Designing a nanobody against an antibiotic biosynthesis monooxygenase

The target is an antibiotic biosynthesis monooxygenase from an Acidimicrobiaceae bacterium, possibly a single domain of the full protein. Its binding site spans helices and strands and mixes hydrophobic side chains with charged ones. The binder is a nanobody of 126 residues.

Target sequence: MLIVAGTINVDPADVPLLRAAAALMMAATHQEPGNIEYVFSVSVADPGNVQIFEIWESADDLEKHFTLPHMATFQSTLKELTITGRALHRYEVASSEPM

Starting nanobody: EVQLLESGGGLVQAGDSLRLSCAASGRTFSLYSMGWFRQAPGKEREFVAAIRLIGGVTYYADSVKGRFTISRDNAKNTVYLQMNSLKPEDTAIYYCAASSRDPYLLYFLRSEYNYWGQGTQVTVSS

The predicted pose of the binder on its target:
């Protein structure tokens, strides 16, 4: 089980375009068999700071995600944005329990 | 720790083809992506193509899509850029690039690449 988490920073003026594309991306990604969570959120304190949180059953499911048409469509929108930074990490999950 | 060695540039006519090569050496097991950028005189270095080394997914700039093909030789840690139907506007220095961090969604961003070749000149005359 993998977590991908962190941020992408964009020009705040681009957030409406990003939100529209991200909504479609999330809806399509939730249909992928190996996806457990896939969320984009906008930071309240910094509107250009976009939070990313993903949970995948396996590394193979994540690699398949990159081959799918909705990924290519989403990346085409990202090329039109002013992206000023990112900080992302991949975590291998040793255990997970409800709290 | 990673060295990139480019070859295959030259002078050609519009409509011709060229194939660029980039051999990676050193700590190549740490690489997530390899790709090509180009820089025309008086312009900034721009994205051309990239390949995700795990899984082999490819990315292209809109200006080259359908004409250029990036590929890799897994055995040699080498990537190729096959450039077909070359146009005068393809004239540039072509740079091989590699990333030791996963660009993830952002394979088109120059800032995601931390290893660079010396560049090879491609000149397309009309």
């Amino acid at each position: 089980m993998l977590i991908v988490a962190g941020t992408i920073n964009v020009d705040p003026a681009d957030v409406p375009l990003l939100r529209a594309a991200a909504a479609l991306m999330m809806a399509a990604t939730h249909q992928e068999p190996g996806n457990i969570e896939y969320v984009f959120s906008v930071s309240v304190a910094d509107p250009g700071n976009v939070q990313i949180f993903e949970i995948w059953e396996s590394a193979d499911d994540l690699e398949k995600h990159f081959t799918l048409p909705h990924m290519a469509t989403f990346q085409s929108t990202l090329k039109e944005l002013t992206i000023t930074g990112r900080a992302l990490h991949r975590y291998e999950v040793a255990s997970s329990e409800p709290m | 720790e990673v060295q990139l060695l480019e070859s295959g540039g030259g002078l050609v006519q519009a409509g011709d083809s060229l194939r660029l090569s980039c051999a990676a050496s050193g700590r190549t097991f740490s690489l997530y992506s390899m790709g090509w950028f180009r820089q025309a005189p008086g312009k900034e270095r721009e994205f051309v193509a990239a390949i995700r080394l795990i899984g082999g997914v490819t990315y292209y700039a809109d200006s080259v899509k359908g004409r250029f093909t990036i590929s890799r030789d897994n055995a040699k840690n080498t990537v190729y850029l096959q450039m077909n139907s070359l146009k005068p506007e393809d004239t540039a220095i072509y740079y091989c690039a590699a990333s030791s961090r996963d660009p993830y969604l952002l394979y088109f961003l120059r800032s995601e690449y931390n290893y660079w070749g010396q560049g090879t000149q491609v000149t397309v005359s009309s």

Residues are numbered sequentially along each chain, not by an antibody scheme. Target residues are always labelled as such, and all others belong to the binder. At the start, the CDR2 loop lies against target E63, F66 and T67, while CDR3 reaches across both helices and strands. Each variant is built on, and compared with, the best design so far, called the parent sequence. All structures and effects here come from computation, not experiment.

We begin with L106F in CDR3, where the leucine rests against target I83 and R86. The variant's predicted affinity for the target is maintained. Phenylalanine keeps these neighbours and also reaches target I8 and L78, so touching more residues need not bring a gain. The parent sequence keeps L106.

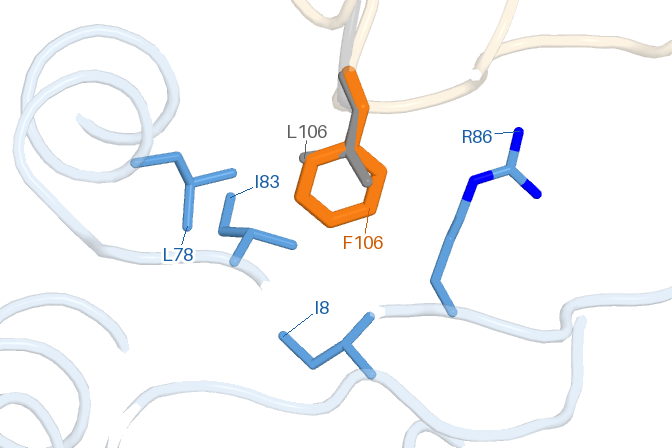
L106F is shown with the old side chain in gray, the new one in orange, and target I8, L78, I83 and R86 in blue. The close-ups each come from a single predicted structure, whose polar contacts are dashed; only those that persist from model to model count as bonds in the text.

E112W replaces a CDR3 glutamate that lies against target R86 and forms a salt bridge with it. The computed effect on binding is negative. Tryptophan still touches the arginine but cannot pair with its charge, which probably explains the cost. The backbone hydrogen bond between D102 and target R86 also disappears, as does the contact of L106 with target I83. E112 stays.

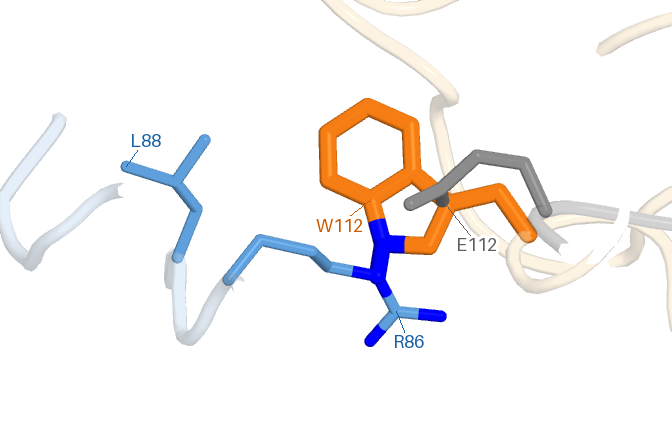
E112W is shown with target R86 and L88.

F108W changes a CDR3 phenylalanine that sits against target L78, K79 and I83. This edit improves predicted affinity for the target. Tryptophan remains on target L78 and K79 but leaves target I83, and framework Y60 loses its backbone hydrogen bond to target K79. The broader ring may cover the helix surface better, though the contacts alone do not explain the gain. W108 enters the parent sequence.

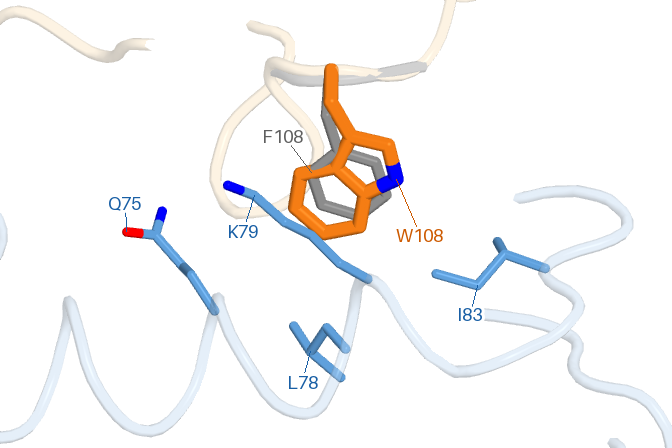
F108W is shown with target Q75, L78, K79 and I83.

P103E replaces a CDR3 proline that only grazes target R86. This variant is predicted to be a far weaker binder than the parent sequence. Glutamate reaches target L88, while V57 comes away from target F66. Proline restricts the backbone, so its likely contribution is to the shape of the loop. The edit is dropped.

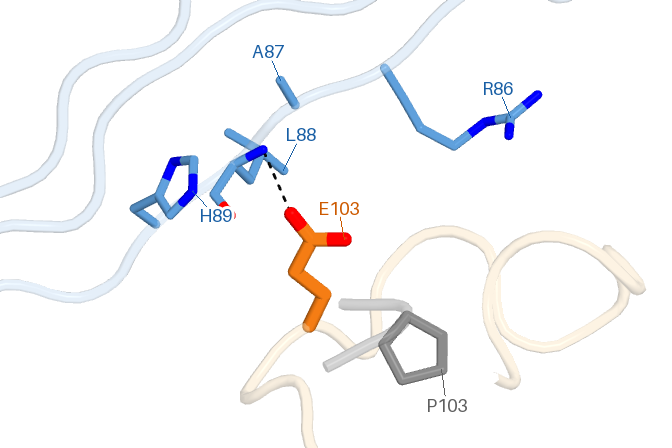
P103E is shown with target R86, A87, L88 and H89.

Y107P exchanges a CDR3 tyrosine that contacts target Q75 and K79 and hydrogen bonds to the latter. The variant's modelled affinity increases. Proline itself hardly meets target Q75, but Y59 now contacts that residue, L105 gains target F74, and L106 shifts from target R86 to target L78. Proline plausibly sets the loop so that the neighbouring leucines sit better on the hydrophobic surface. P107 is carried forward.

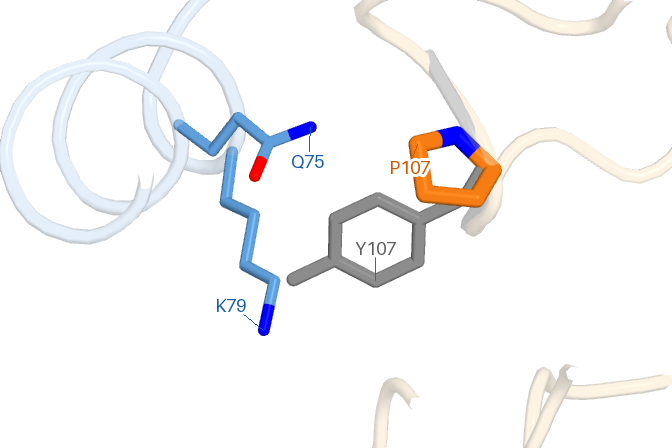
Y107P is shown with target Q75 and K79.

Y104W alters a CDR3 tyrosine that nestles among target V4, E54, L62, F66 and L88 and hydrogen bonds to target E54. The predicted effect on binding is strongly negative. Tryptophan retains only target F66. It is probably too wide for the pocket, and it lacks the tyrosine's hydroxyl. Y104 stays.

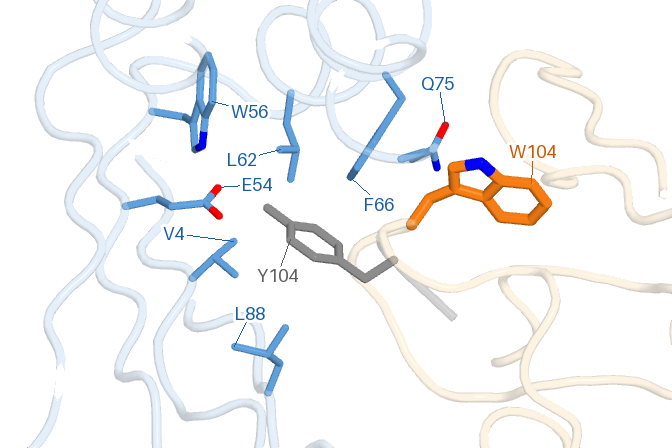
Y104W is shown with target V4, E54, W56, L62, F66, Q75 and L88.

The next variant combines F29S in CDR1 with I54R and G55Y in CDR2. I54 touches target E63, while F29 and G55 have no lasting contact with the target. Together the edits improve predicted affinity. R54 keeps the contact with target E63 and forms a salt bridge with target D60. Y55 hydrogen bonds to target D60 and lies along target D60, E63, K64 and T67, whereas S29 stays clear of the interface. Elsewhere, Y32 meets target R90 and Y59 hydrogen bonds to target Q75. Better coverage of this largely acidic helix is a reasonable explanation, but no single edit can be given the credit. All three join the parent sequence.

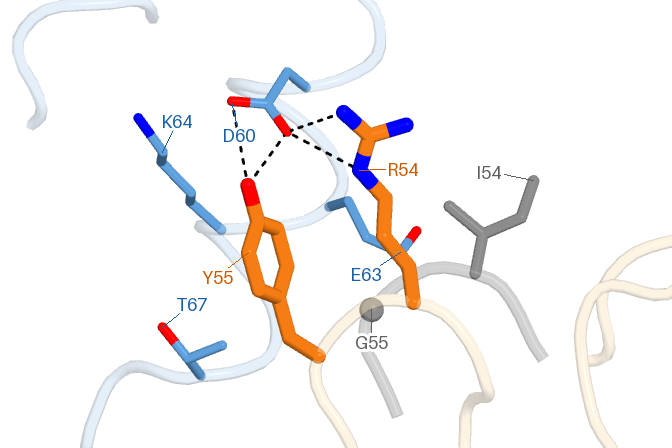
G55Y and I54R are shown with target D60, E63, K64 and T67.

Y104W is now made in this new background, where the tyrosine has the same pocket and the same hydrogen bond to target E54. The variant is expected to be a weaker binder. Tryptophan merely brushes target F66, Q75 and R86, which again suggests that it does not fit the pocket. The parent sequence is unchanged.

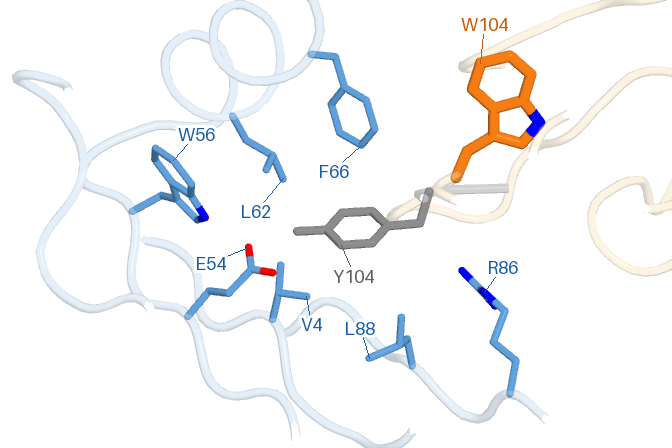
Y104W is shown with target V4, E54, W56, L62, F66, R86 and L88.

R54K swaps the CDR2 arginine that pairs with target D60 and leans on target E63. Computed affinity is maintained. Lysine makes the same salt bridge and the same contact, so either long, positive side chain appears to serve. The parent sequence keeps R54.

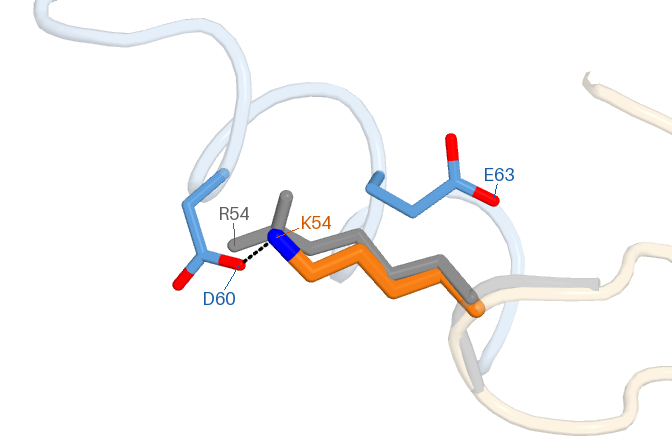
R54K is shown with target D60 and E63.

Y55N, P103L and Y104R come together. Beforehand, Y55 covers the helix from target D60 to T67, P103 grazes target R86, and Y104 fills its pocket. The modelled effect on binding is strongly negative. N55 offers just a hydrogen bond to target E63, and L103 remains marginal. R104 touches target F66, makes a backbone hydrogen bond to target Q75 and pairs with target E63, but it sits near the like charge of target R90. R54 also loses its salt bridge. The loss of aromatic packing probably contributes, although the edits cannot be separated. None is kept.

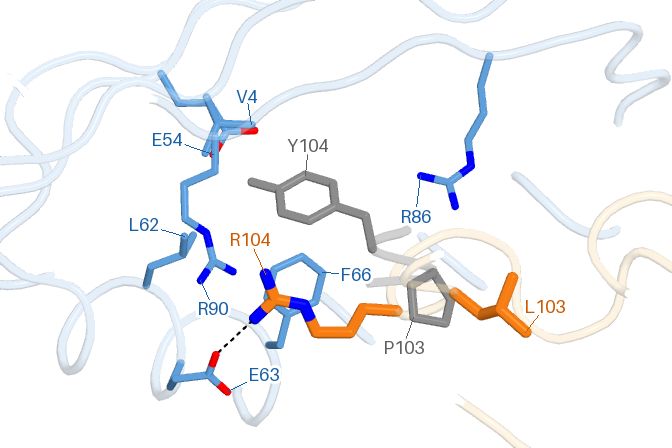
Y104R and P103L are shown with target V4, E54, L62, E63, F66, R86 and R90.

Another variant joins Y32N, L105I and E112D. Y32, in CDR1, rests on target R90, and E112 pairs with target R86. L105, in CDR3, lies against target M71, F74 and L78, with a backbone hydrogen bond to target Q75. These edits greatly weaken predicted affinity. D112 preserves the salt bridge, but N32 only skims target E63 and I105 has no stable contact. The pose shifts too, with L106 leaving target L78. Isoleucine branches next to the backbone and may fit poorly here, but its share of the loss is not isolated. The variant is set aside.

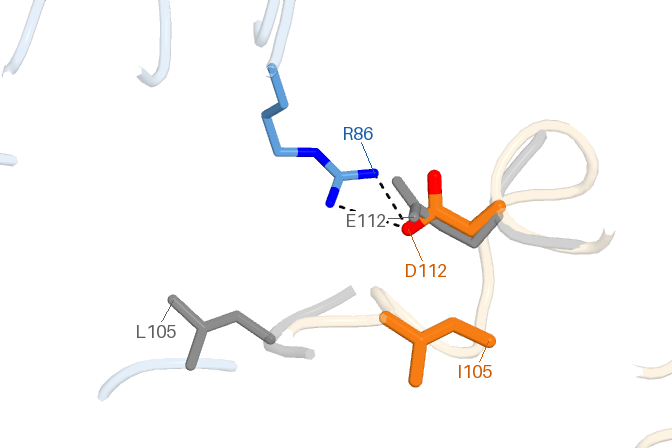
L105I and E112D are shown with target R86, with the old binder laid onto the new pose.

Consider R54P, P103E and Y104I, which replace the arginine paired with target D60, the proline beside target R86 and the tyrosine bonded to target E54. The variant is predicted to be a weaker binder than the parent sequence, and it is not adopted. P54 touches target E63 but makes no salt bridge. E103 reaches target V4 and L88, while I104 makes only glancing contact with target F66 and Q75. The lost charge pair and tyrosine contacts are likely costs. The drop is smaller than for P103E alone in an earlier parent sequence, a warning against simply adding up effects.

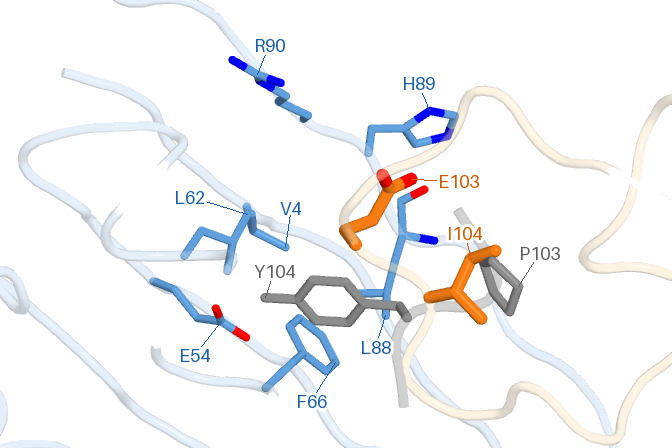
Y104I and P103E are shown with target V4, E54, L62, F66, L88, H89 and R90.

Y104K changes only the tyrosine lying among target V4, E54, L62, F66 and L88. The variant's predicted affinity decreases. Lysine forms a salt bridge with target E54, touches target V4 and F66, and makes a backbone hydrogen bond to target Q75, but it misses target L62 and L88. A charge pair apparently cannot stand in for the ring, perhaps because burying a charge among hydrophobic residues is costly. Y104 is retained.

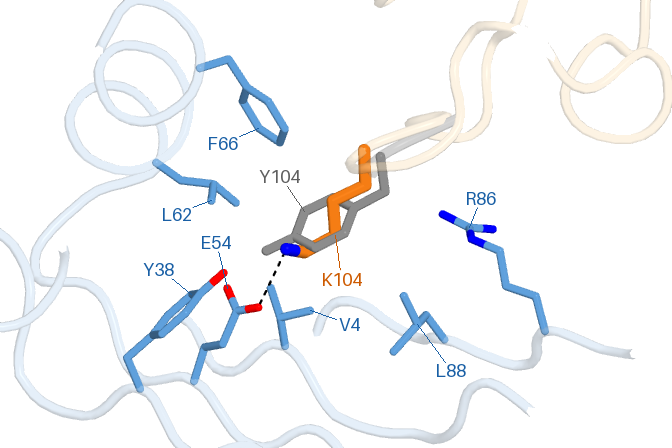
Y104K is shown with target V4, Y38, E54, L62, F66, R86 and L88.

P107K replaces the CDR3 proline that lightly brushes target Q75. The computed effect on binding is strongly negative. Lysine gains a hydrogen bond to target Q75, yet L105 loses its backbone hydrogen bond to that residue and W108 loses contact with it. L106 also slips from target L78 back to target R86. This supports the inference that proline positions its neighbours, and P107 stays.

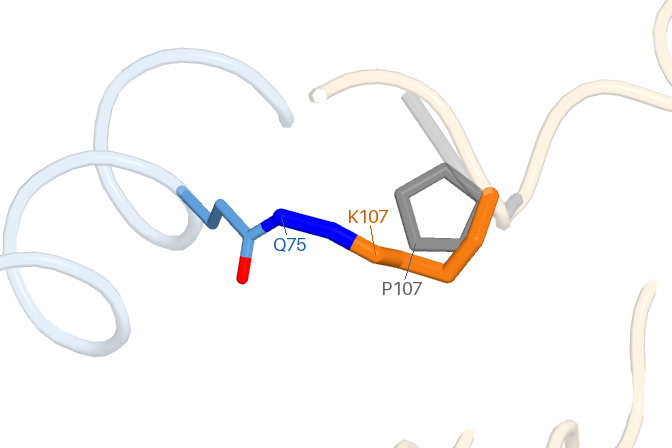
P107K is shown with target Q75.

Y55G, Y104I and L106Q alter, respectively, the tyrosine along the helix at target D60, the pocket tyrosine, and the leucine on target L78 and I83. The combination sharply weakens modelled affinity. G55 makes only a backbone hydrogen bond to target E63, I104 scarcely reaches target F66 and Q75, and Q106 keeps target L78 alone. L105 also loses target F74. Stripping nonpolar surface from several places at once is the probable cause, and the edits are discarded.

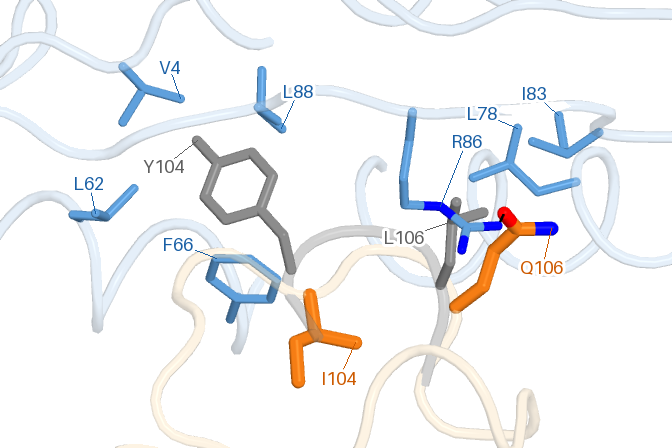
Y104I and L106Q are shown with target V4, L62, F66, L78, I83, R86 and L88.

Y32L, R54G and L105A act on all three CDRs. Y32 contacts target R90, R54 pairs with target D60, and L105 sits on target M71, F74 and L78. This variant is expected to be a weaker binder. L32 has no persistent contact, and G54 hardly meets target E63. A105 keeps the backbone hydrogen bond to target Q75 but none of the hydrophobic contacts. The shorter side chains presumably fall short of their partners, though we cannot say which matters most. The parent sequence stands.

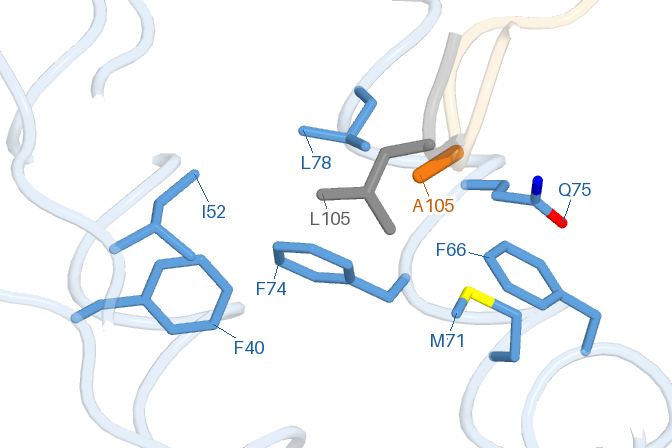
L105A is shown with target F40, I52, F66, M71, F74, Q75 and L78.

P103N returns to the proline at the edge of target R86. The variant's predicted affinity decreases greatly. Asparagine finds no steady partner, Y104 moves off target V4 toward target M71 and Q75, and Y59 loses its hold on target Q75. As with glutamate at this position, a change in loop shape is the likely explanation. P103 is kept.

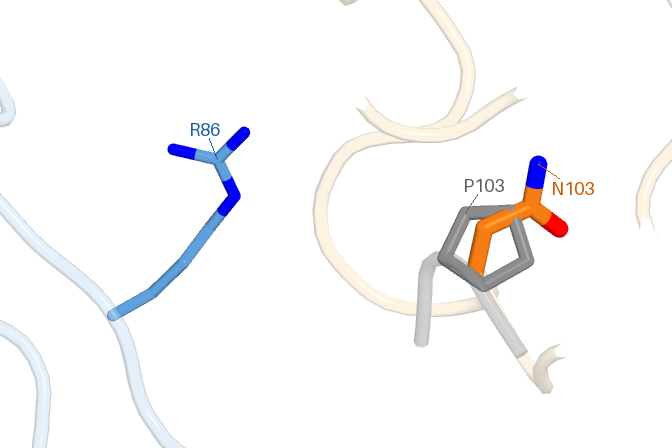
P103N is shown with target R86.

Y104R, now on its own, replaces the pocket tyrosine that hydrogen bonds to target E54. The modelled effect on binding is negative. Arginine forms a salt bridge with target E54, touches target F66 and makes a backbone hydrogen bond to target Q75, but gives up target V4, L62 and L88. Binder K65 also comes near the like charge of target K79. As with lysine, charge pairing seems a poor trade for the ring's fit, and Y104 remains.

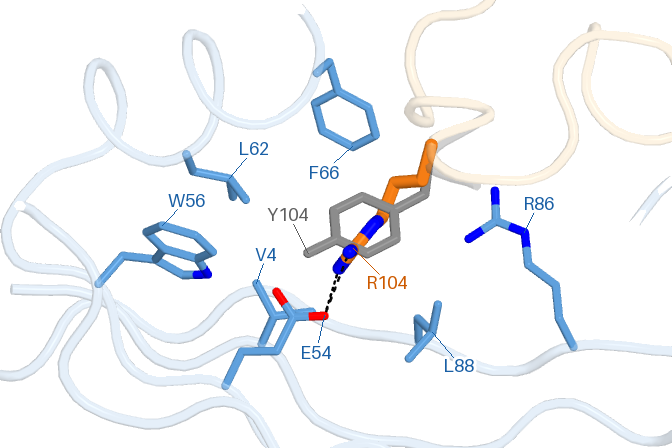
Y104R is shown with target V4, E54, W56, L62, F66, R86 and L88.

Y59R changes a CDR2 tyrosine that lies against target Q75 and hydrogen bonds to it. The edit leaves predicted affinity about as it is. Arginine keeps a hydrogen bond to target Q75, adds one to the backbone of target F66, and touches target A72. These additions may only offset the loss of the ring. The parent sequence keeps Y59.

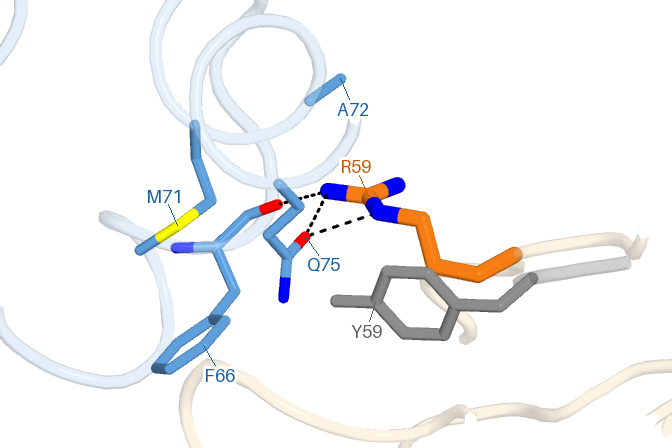
Y59R is shown with target F66, M71, A72 and Q75.

The best design overall carries F29S, I54R, G55Y, Y107P and F108W. It is predicted to bind far better than the starting nanobody, and its interface is modelled with confidence.

Final sequence: EVQLLESGGGLVQAGDSLRLSCAASGRTSSLYSMGWFRQAPGKEREFVAAIRLRYGVTYYADSVKGRFTISRDNAKNTVYLQMNSLKPEDTAIYYCAASSRDPYLLPWLRSEYNYWGQGTQVTVSS

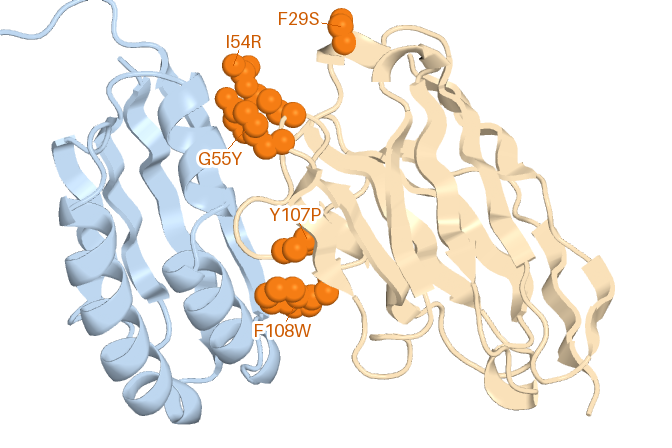
The final complex is shown with the target in pale blue, the binder in pale orange, and the side chains that differ from the start as orange spheres.

What does this target want from a binder? The predictions favor tyrosine at position 104, with its ring among target V4, L62, F66 and L88 and a hydrogen bond to target E54. Around it they favor hydrophobic side chains: leucine at 105 on target M71, F74 and L78, leucine or phenylalanine at 106 near target I83, and tryptophan at 108 on target L78 and K79. They also favor prolines at 103 and 107, which touch little but probably hold CDR3 in shape.

In the polar surroundings, the predictions favor arginine or lysine at 54 facing target D60, tyrosine at 55 along the same helix, tyrosine or arginine at 59 bonding to target Q75, and an acidic residue at 112 facing target R86. The support for 55 and 105, and for needing a charge at 54, comes only from combined edits. The changes to avoid, by these predictions, are putting a wider or positively charged side chain at 104, giving up the salt bridge at 112, trimming the hydrophobic contacts, and trading either proline for a polar residue, even one that adds a contact of its own.